Student: The target is 8-oxo-dGTP diphosphatase from Sporomusaceae.

Target sequence: MKQVTAALLLKEGKILIARRPENDDLANCWEFPGGKIEEGETPEACLIREMKEELNIDVNIGSFFVESIFHYQQGTIQLLSYWITWHSGELKPIVHSEVAWVDRDELINYEFAPADIPIVKRLLVTDFFNKMD

Starting minibinder: SRALRILKRWLRTGPYDPEIQAELVKRFLERHPGRITEAQRRELEAEKRRLEAAAREIRKALGIPPDAPPQ

Backbone model:
């Protein structure tokens, strides 16, 4: 089972989502930014590293939100989501084709990767104002 | 509409949870009324009622009071 992180980056009542740069029918799928946890790495350390690598930002790690366990043909992914806040840096999508800041009502406009859908569903029933303070 | 297609995909993806699914339909109806026809609205309201009934049956089977907050 592969462990992957997802960042719930909250700013001014909006959450950051990012679009995958693939060339298949699912290439335009949206996700919460993050990445594979490396050997010996905590989920928090993974998120700090991935946010710098993917978005050029330094972040503070907040609380765990929810896990999504999803069974692909190639294997099982355990997606671990955390609330984070933007500490410093200039946000630049380095690996994603684009990013968007979305409120709760806007999430319905986006096609998410299957593993991210359970996180989206939980967000819609959760009040995420003031999660980091 | 595209939003309705996306909602339906969300409802069928991931673990079955009629309490969360009923809330998703409720929020869609409240926040996106202009994105569906009246026939689609009636269908979604009926689906919401079925999901709410399923949630009540699960609570009853688990011994949870019917007026308790969602889990």
């Amino acid at each position: 089972m592969k462990q992957v992180t997802a960042a719930l980056l909250l700013k001014e009542g909006k959450i950051l989502i990012a679009r995958r740069p693939e060339n298949d029918d699912l290439a335009n799928c949206w996700e919460f930014p993050g990445g594979k946890i490396e050997e010996g790495e905590t989920p928090e350390a993974c998120l700090i590293r991935e946010m710098k690598e993917e978005l050029n930002i330094d972040v503070n790690i907040g609380s765990f939100f929810v896990e999504s366990i999803f069974h692909y043909q190639q294997g099982t992914i355990q997606l671990l989501s955390y609330w984070i806040t933007w500490h410093s840096g200039e946000l630049k999508p380095i690996v994603h084709s684009e990013v968007a800041w979305v409120d709760r009502d806007e999430l319905i406009n986006y096609e998410f990767a299957p593993a991210d859908i359970p996180i989206v569903k939980r967000l819609l029933v959760t009040d995420f104002f003031n999660k980091m303070d | 509409s595209r939003a309705l297609r996306i909602l339906k995909r969300w409802l069928r993806t991931g673990p079955y949870d009629p309490e969360i699914q009923a809330e998703l339909v409720k929020r869609f109806l409240e926040r996106h009324p202009g994105r569906i026809t009246e026939a689609q609205r009636r269908e979604l309201e009926a689906e919401k009622r079925r999901l709410e009934a399923a949630a009540r049956e699960i609570r009853k089977a688990l011994g949870i009071p019917p007026d308790a907050p969602p889990q």

Nothing here is measured; structures and binding outcomes alike are computed predictions.

The binder's Arg9 hydrogen-bonds to the backbone of target Phe112 and rests against Ile117. Does swapping arginine 9 to phenylalanine improve binding, or is it a liability?

Tutor: It's predicted to be a severe liability. The mutant has no reliable placement on the target, perhaps because an aromatic ring supplies neither arginine's hydrogen bond nor its charge. The starting design remains the current lead.

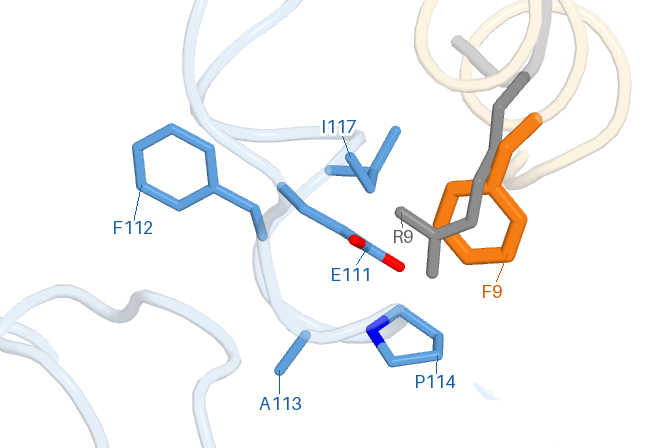
Arginine 9 (gray) to phenylalanine (orange), with target residues including Glu111, Phe112 and Ile117 in blue. Only one of the repeated predictions is pictured each time, with dashes for its possible hydrogen bonds; the description keeps to bonds found in a majority of the models.

Student: Binder Trp10 contacts target Leu107, Ile108, Ile117, Val120, Lys121 and Leu124. Which way does binding move with tryptophan 10 to methionine?

Tutor: Upward, in the prediction, making this the current lead. Met10 still meets target Ile108, Ile117 and Val120, and keeps its backbone hydrogen bond to Lys121. A flexible hydrophobic chain may fit this patch more comfortably than a bulky ring.

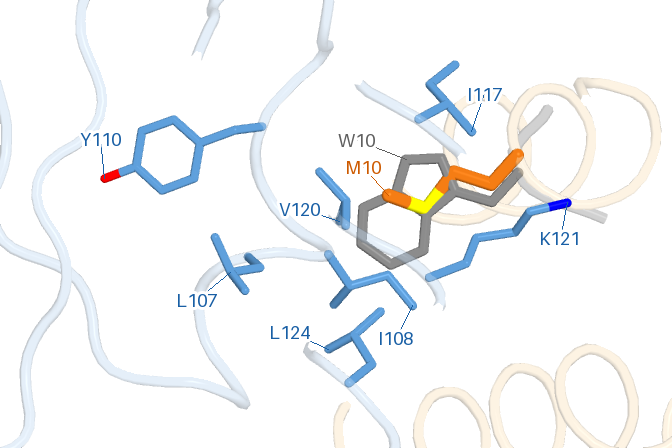
Tryptophan 10 to methionine, among target Ile108, Ile117, Val120 and Lys121.

Student: Imagine leucine 7 to threonine together with glycine 14 to serine. The old residues only graze target Ile108 and Pro118, respectively. How would affinity compare?

Tutor: Predicted affinity is far lower, with no dependable bound arrangement. Threonine might weaken the binder's first helix, or serine might disturb the following loop, but their effects can't be separated.

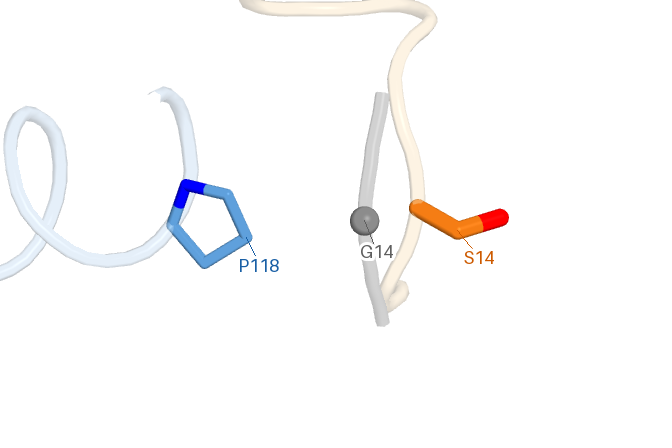
Glycine 14 to serine, near target Pro118.

Student: In the binder's second helix, Glu23 touches target Val125, while Leu24 lies against target Lys121 and Leu124. Do glutamate 23 to glycine and leucine 24 to phenylalanine together help or hurt?

Tutor: They're predicted to hurt badly, and no convincing complex emerges. Glycine can destabilize a helix and phenylalanine could crowd the interface; either or both may be responsible.

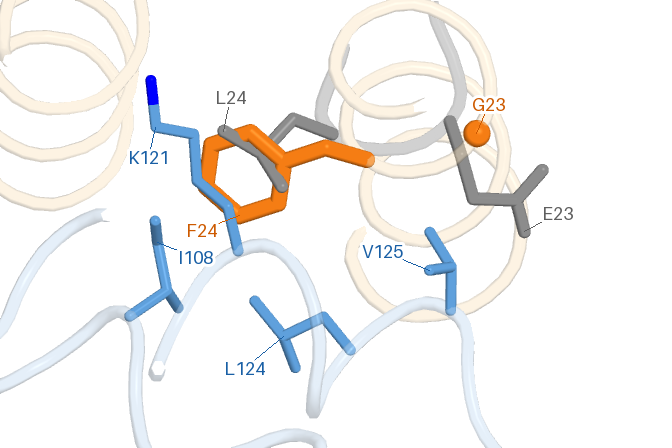
Glutamate 23 to glycine and leucine 24 to phenylalanine, with target Lys121, Leu124 and Val125.

Student: In the current lead, Arg9 forms a salt bridge with target Glu111 and a hydrogen bond to Phe112's backbone. Where does arginine 9 to leucine take binding?

Tutor: Downward, by prediction, so arginine stays. Leu9 makes hydrophobic contact with target Ile117 but loses both polar interactions, which suggests that packing alone can't replace them.

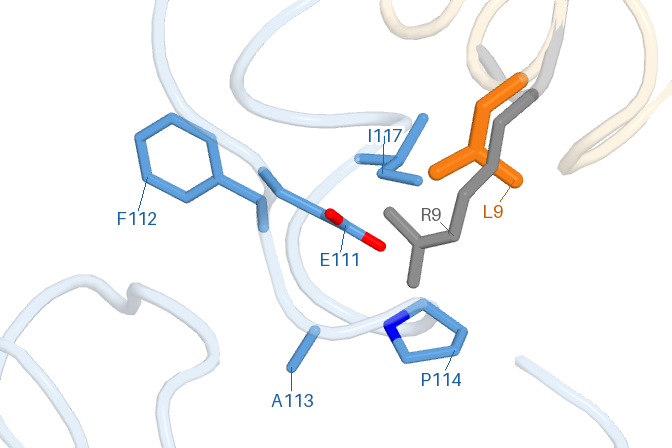
Arginine 9 to leucine, beside target Glu111, Phe112 and Ile117.

Student: Suppose the only swap is glycine 14 to leucine, where the binder's loop brushes target Pro118. How does affinity compare?

Tutor: It's expected to be much lower, and the binding geometry becomes uncertain. So faint an original contact doesn't explain that; the loop's shape may be sensitive to which residue sits here.

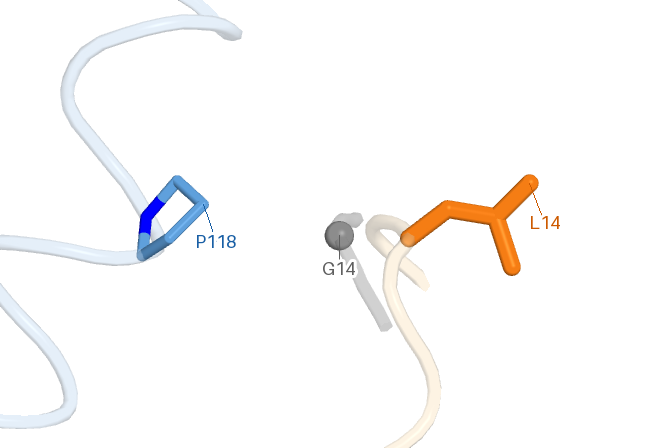
Glycine 14 to leucine, near target Pro118.

Student: Is glutamate 23 to aspartate, at the contact with target Val125, an improvement or a liability?

Tutor: A predicted liability, so it's dropped. Asp23 still touches target Val125 and carries the same charge, so the contacts offer no explanation. Its shorter reach or poorer suitability for a helix may matter.

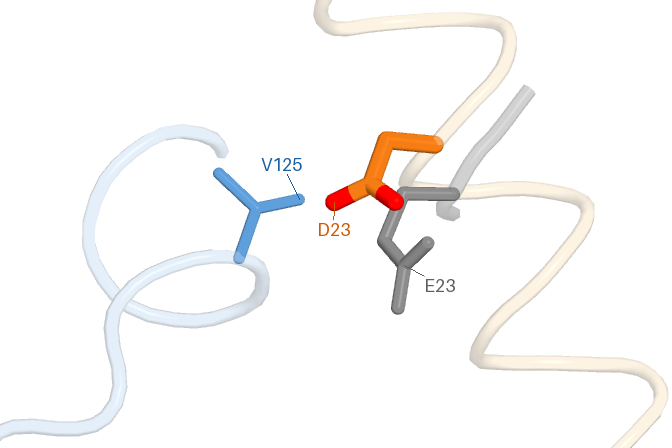
Glutamate 23 to aspartate, beside target Val125.

Student: Ile6, in the binder's first helix, leans on target Asn109 and Tyr110. Does isoleucine 6 to histidine shift binding either way?

Tutor: No real shift is predicted, and isoleucine stays. His6 additionally reaches target Ile108 and Glu111, but binder Arg2 loses its hydrogen bond to target Asn109's backbone, and binder Phe28 leaves target Ile108. The gains and losses may cancel.

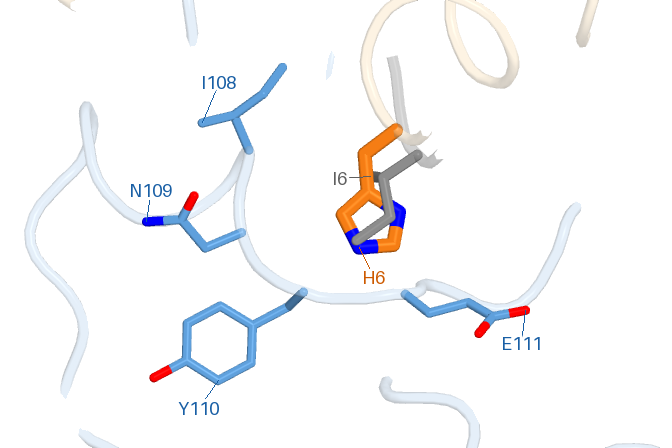
Isoleucine 6 to histidine, with target Ile108, Asn109, Tyr110 and Glu111.

Student: Picture arginine 9 to lysine, at the position that holds target Glu111 and Phe112. What happens to affinity?

Tutor: Computed affinity is comparable, so the current lead stands. Lys9 keeps the salt bridge and hydrogen bond and touches target Ile117, although binder Leu24 loses contact with target Lys121. A long, positive side chain seems to be what this site needs.

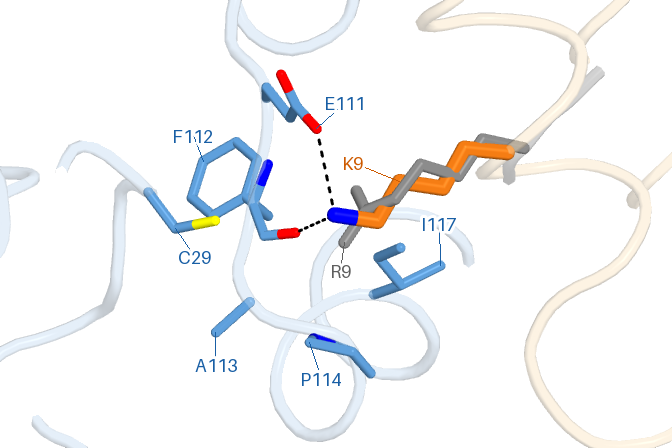
Arginine 9 to lysine, with target Glu111, Phe112 and Ile117.

Student: Ile20, in the binder's second helix, only skims target Lys121, Arg122 and Val125. Does isoleucine 20 to glutamate help or hurt?

Tutor: It helps predicted binding, and this mutant becomes the current lead. Glu20 forms a salt bridge with target Arg122, probably turning a marginal contact into a useful one. Elsewhere, binder Ala3 gains contact with target Ile108, binder Leu24 meets target Val125, and binder His32 hydrogen-bonds to the backbone of target Asp105.

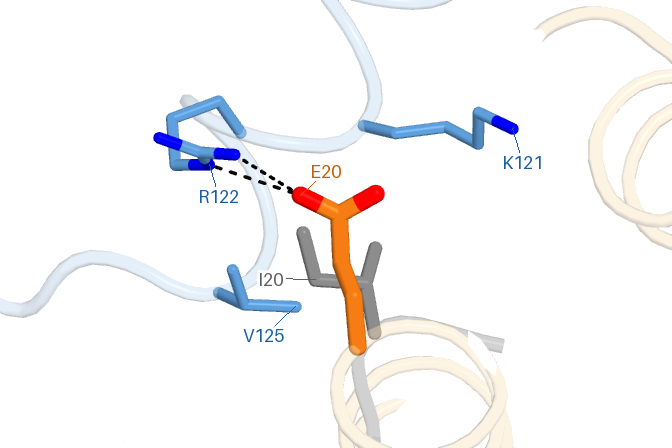
Isoleucine 20 to glutamate, with target Lys121, Arg122 and Val125.

Student: Binder Gly14 lightly touches target Pro118 and Lys121. Binder Arg27 contacts target Val125 and pairs with Asp127, but sits near the target's positive Arg104. Which way does binding go with glycine 14 to proline plus arginine 27 to tryptophan?

Tutor: Upward, as modelled, so both join the current lead. Trp27 hydrogen-bonds to target Asp105 and lies against it, Ile108 and Leu124. Pro14 still makes little contact, but binder Pro15 now meets target Pro118, and both Pro15's backbone and binder Gln21 hydrogen-bond to target Lys121. Binder Leu7 and Met10 lose target Ile108, and Met10 also loses Leu124.

Tryptophan gives up a salt bridge but may relieve repulsion and cover hydrophobic surface, while proline may set a loop shape that leucine can't. Neither swap can be credited alone.

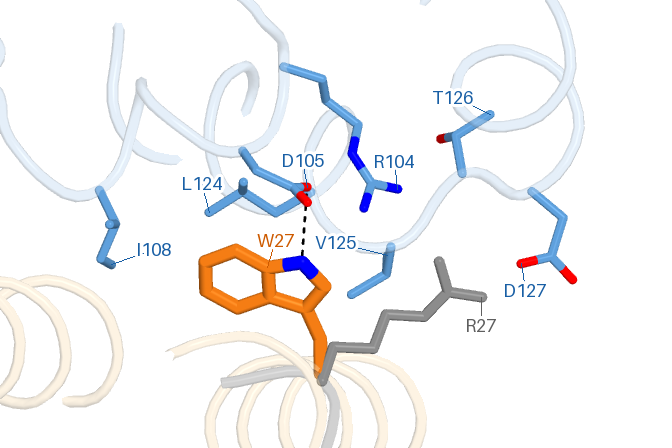
Arginine 27 to tryptophan, with target Arg104, Asp105, Ile108, Leu124 and Asp127.

Student: Binder Ile6 now touches target Ile108, Asn109, Tyr110 and Glu111. How would a mutant with isoleucine 6 to valine compare?

Tutor: Its predicted affinity is roughly unchanged, and it isn't kept. Val6 retains only target Ile108, while binder Met10 regains target Leu124. Together with histidine, this suggests some latitude at position 6.

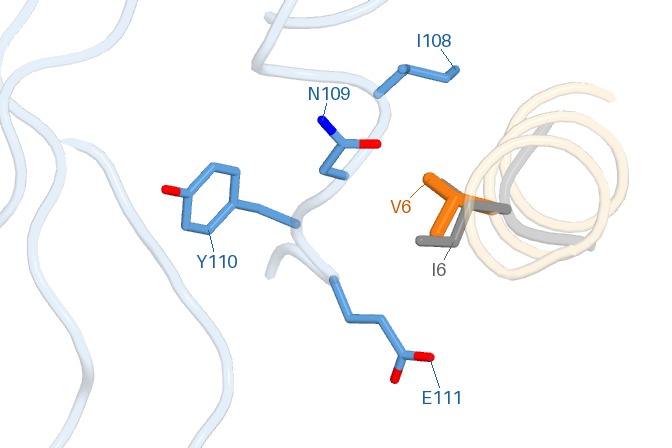
Isoleucine 6 to valine, with target Ile108, Asn109, Tyr110 and Glu111.

Student: Ala46, in the binder's third helix, has no lasting contact with the target. Is alanine 46 to glutamate a benefit or a liability?

Tutor: Neither; it's predicted to be neutral, and alanine stays. Binder Met10 picks up target Leu124, but Glu46 doesn't engage the target, which probably explains why its charge matters little.

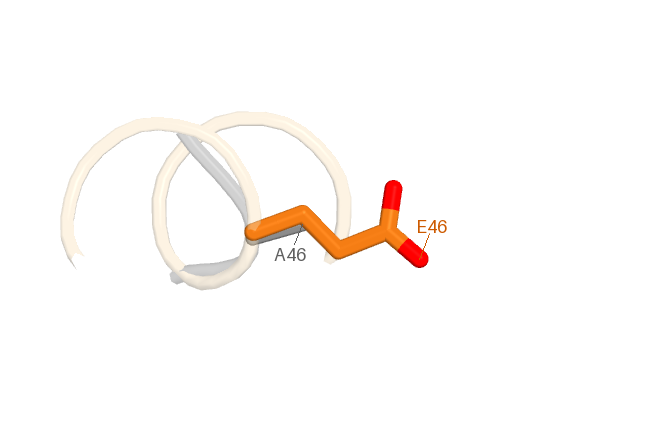
Alanine 46 to glutamate, with no target residue near enough to show.

Student: Binder Leu24 rests on target Lys121, Leu124 and Val125, and binder Trp27 on target Asp105, Ile108 and Leu124. Where does binding go with leucine 24 to tyrosine plus tryptophan 27 to lysine?

Tutor: Sharply downward in the prediction, with no trustworthy bound structure. Tyrosine may be too bulky, and lysine removes the ring while returning positive charge near target Arg104. Both mutants with an aromatic residue at 24 fare badly, but each carries a second swap.

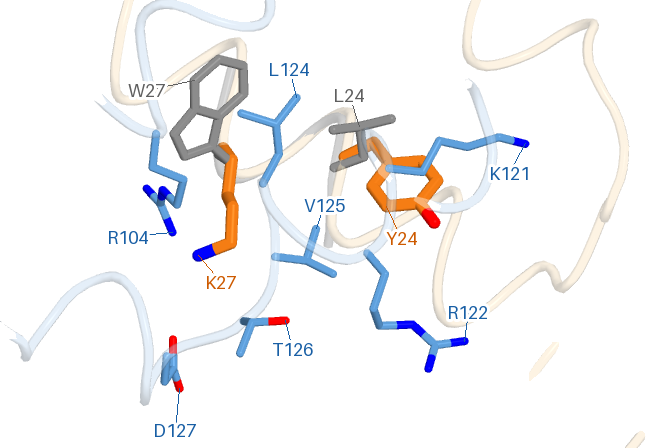
Leucine 24 to tyrosine and tryptophan 27 to lysine, overlaid on the earlier design's pose, with target Arg104, Lys121, Leu124 and Val125.

Student: Imagine just glutamate 23 to glutamine, again at the contact with target Val125. How does affinity compare?

Tutor: It's computed to be about the same, so glutamate stays. Gln23 keeps that contact. Since neutral glutamine serves where negative aspartate falls short, length or helix preference seems more important than charge.

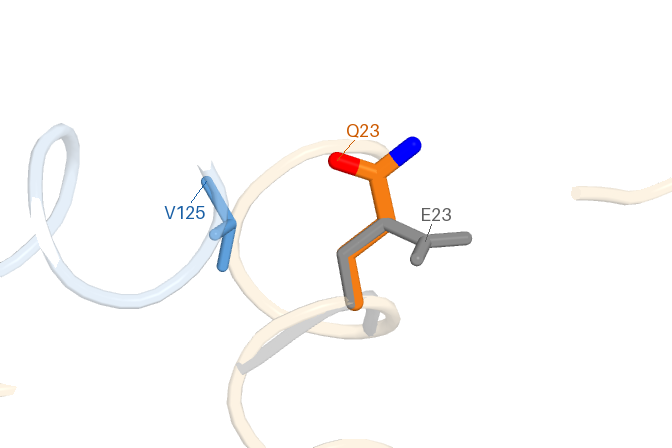
Glutamate 23 to glutamine, beside target Val125.

Student: In the current lead, Arg9 bonds to target Phe112's backbone and touches Ile117. Does arginine 9 to lysine help or hurt in this setting?

Tutor: Neither, by prediction, and arginine is retained. Lys9 keeps target Ile117 and trades the hydrogen bond for a salt bridge with Glu111, plausibly an even exchange.

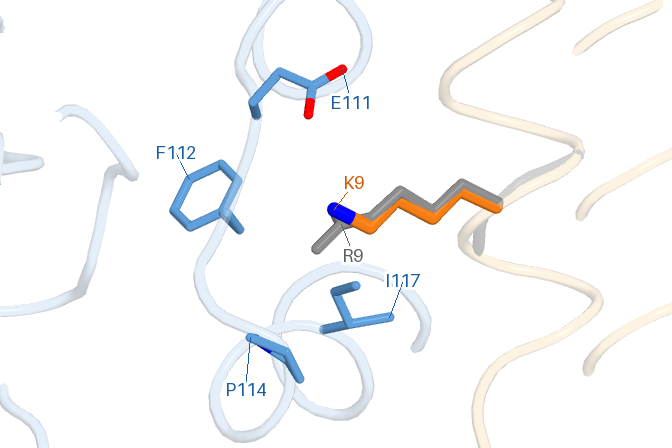
Arginine 9 to lysine, with target Glu111, Phe112, Pro114 and Ile117.

Student: Leu62, in the binder's third helix, makes no consistent target contact. Does leucine 62 to lysine move binding?

Tutor: Modelled binding holds level, and the current lead is unchanged. Lys62 finds no regular partner either, so the position probably lies outside the interface.

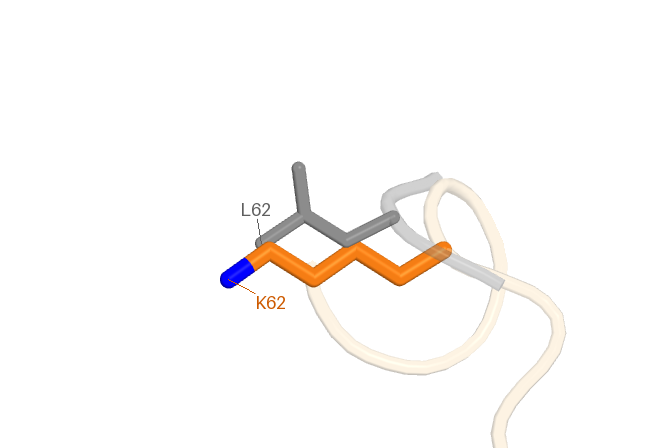
Leucine 62 to lysine, with no target residue close enough to draw.

Student: Consider glutamate 20 to arginine, where the binder forms its salt bridge with target Arg122. How would affinity compare?

Tutor: Predicted affinity is far lower. Arg20 still touches target Arg122, but two positive charges now face each other. Replacing attraction with repulsion likely outweighs the contact that binder Met10 regains with target Ile108.

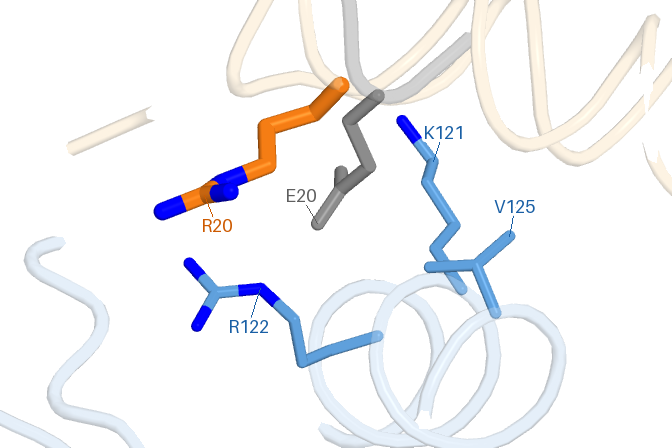
Glutamate 20 to arginine, with target Lys121, Arg122 and Val125.

Student: Binder Ala3 touches target Ile108, and binder Glu20 pairs with target Arg122. Do alanine 3 to leucine and glutamate 20 to tyrosine together improve binding or harm it?

Tutor: They're predicted to harm it greatly. Leu3 reaches target Ile108 and Asn109, and Tyr20 lies against target Arg122 and Val125 without a salt bridge. Binder Met10 gains target Leu124, while binder Ile6 and Phe28 lose target Asn109 and Ile108, respectively. The missing charge pair is a plausible cause, though leucine may contribute.

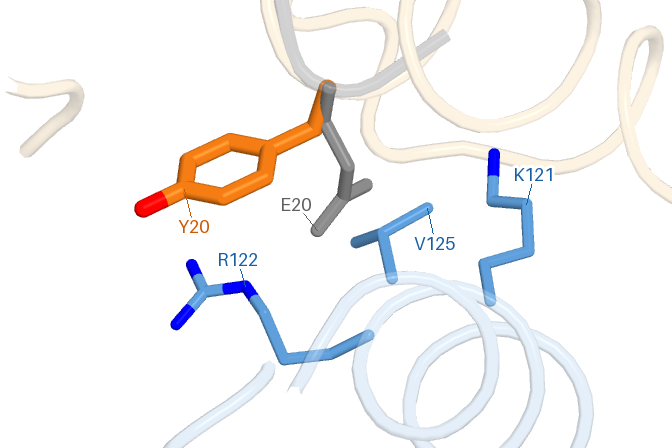
Glutamate 20 to tyrosine, with target Lys121, Arg122 and Val125.

Student: Which design comes out best overall?

Tutor: The one carrying tryptophan 10 to methionine, glycine 14 to proline, isoleucine 20 to glutamate and arginine 27 to tryptophan. It's predicted to bind far better than the starting design, and its interface is modelled with confidence.

Its sequence: SRALRILKRMLRTPPYDPEEQAELVKWFLERHPGRITEAQRRELEAEKRRLEAAAREIRKALGIPPDAPPQ

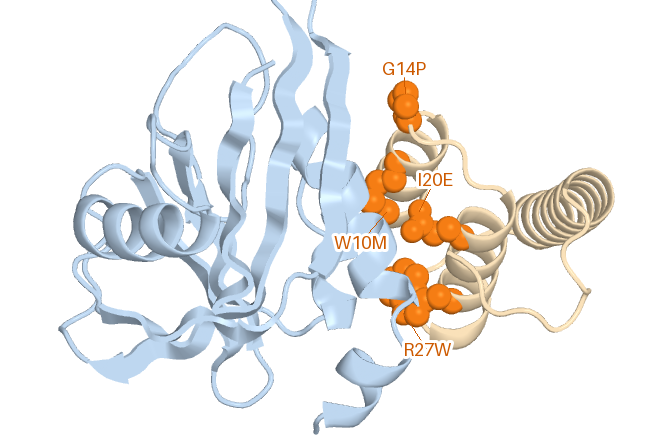
The whole final complex, with the target pale blue, the binder pale orange and the side chains that differ from the start as orange spheres.

Student: So what does this target want from a binder?

Tutor: The predictions favor two helices covering the target's hydrophobic Ile108, Ile117, Val120, Leu124 and Val125, with complementary charges around them. On the binder, that means methionine over tryptophan at 10, a long positive residue at 9 facing target Glu111 and Phe112, and glutamate at 20 facing target Arg122. Position 23 takes glutamate or glutamine, and leucine is the safest choice at 24.

Proline at 14 and tryptophan at 27 are favored as a pair. Binder Arg5 and Arg31 also form salt bridges with target Glu111 and Asp105, respectively, though no swap tests them. Binder positions 6, 46 and 62 tolerate the swaps tried, without gain.

The predictions argue against hydrophobic residues at 9, leucine at 14, aspartate at 23 and positive charge at 20. Paired swaps also suggest caution, less certainly, about glycine at 23, aromatic rings at 20 or 24, and lysine at 27.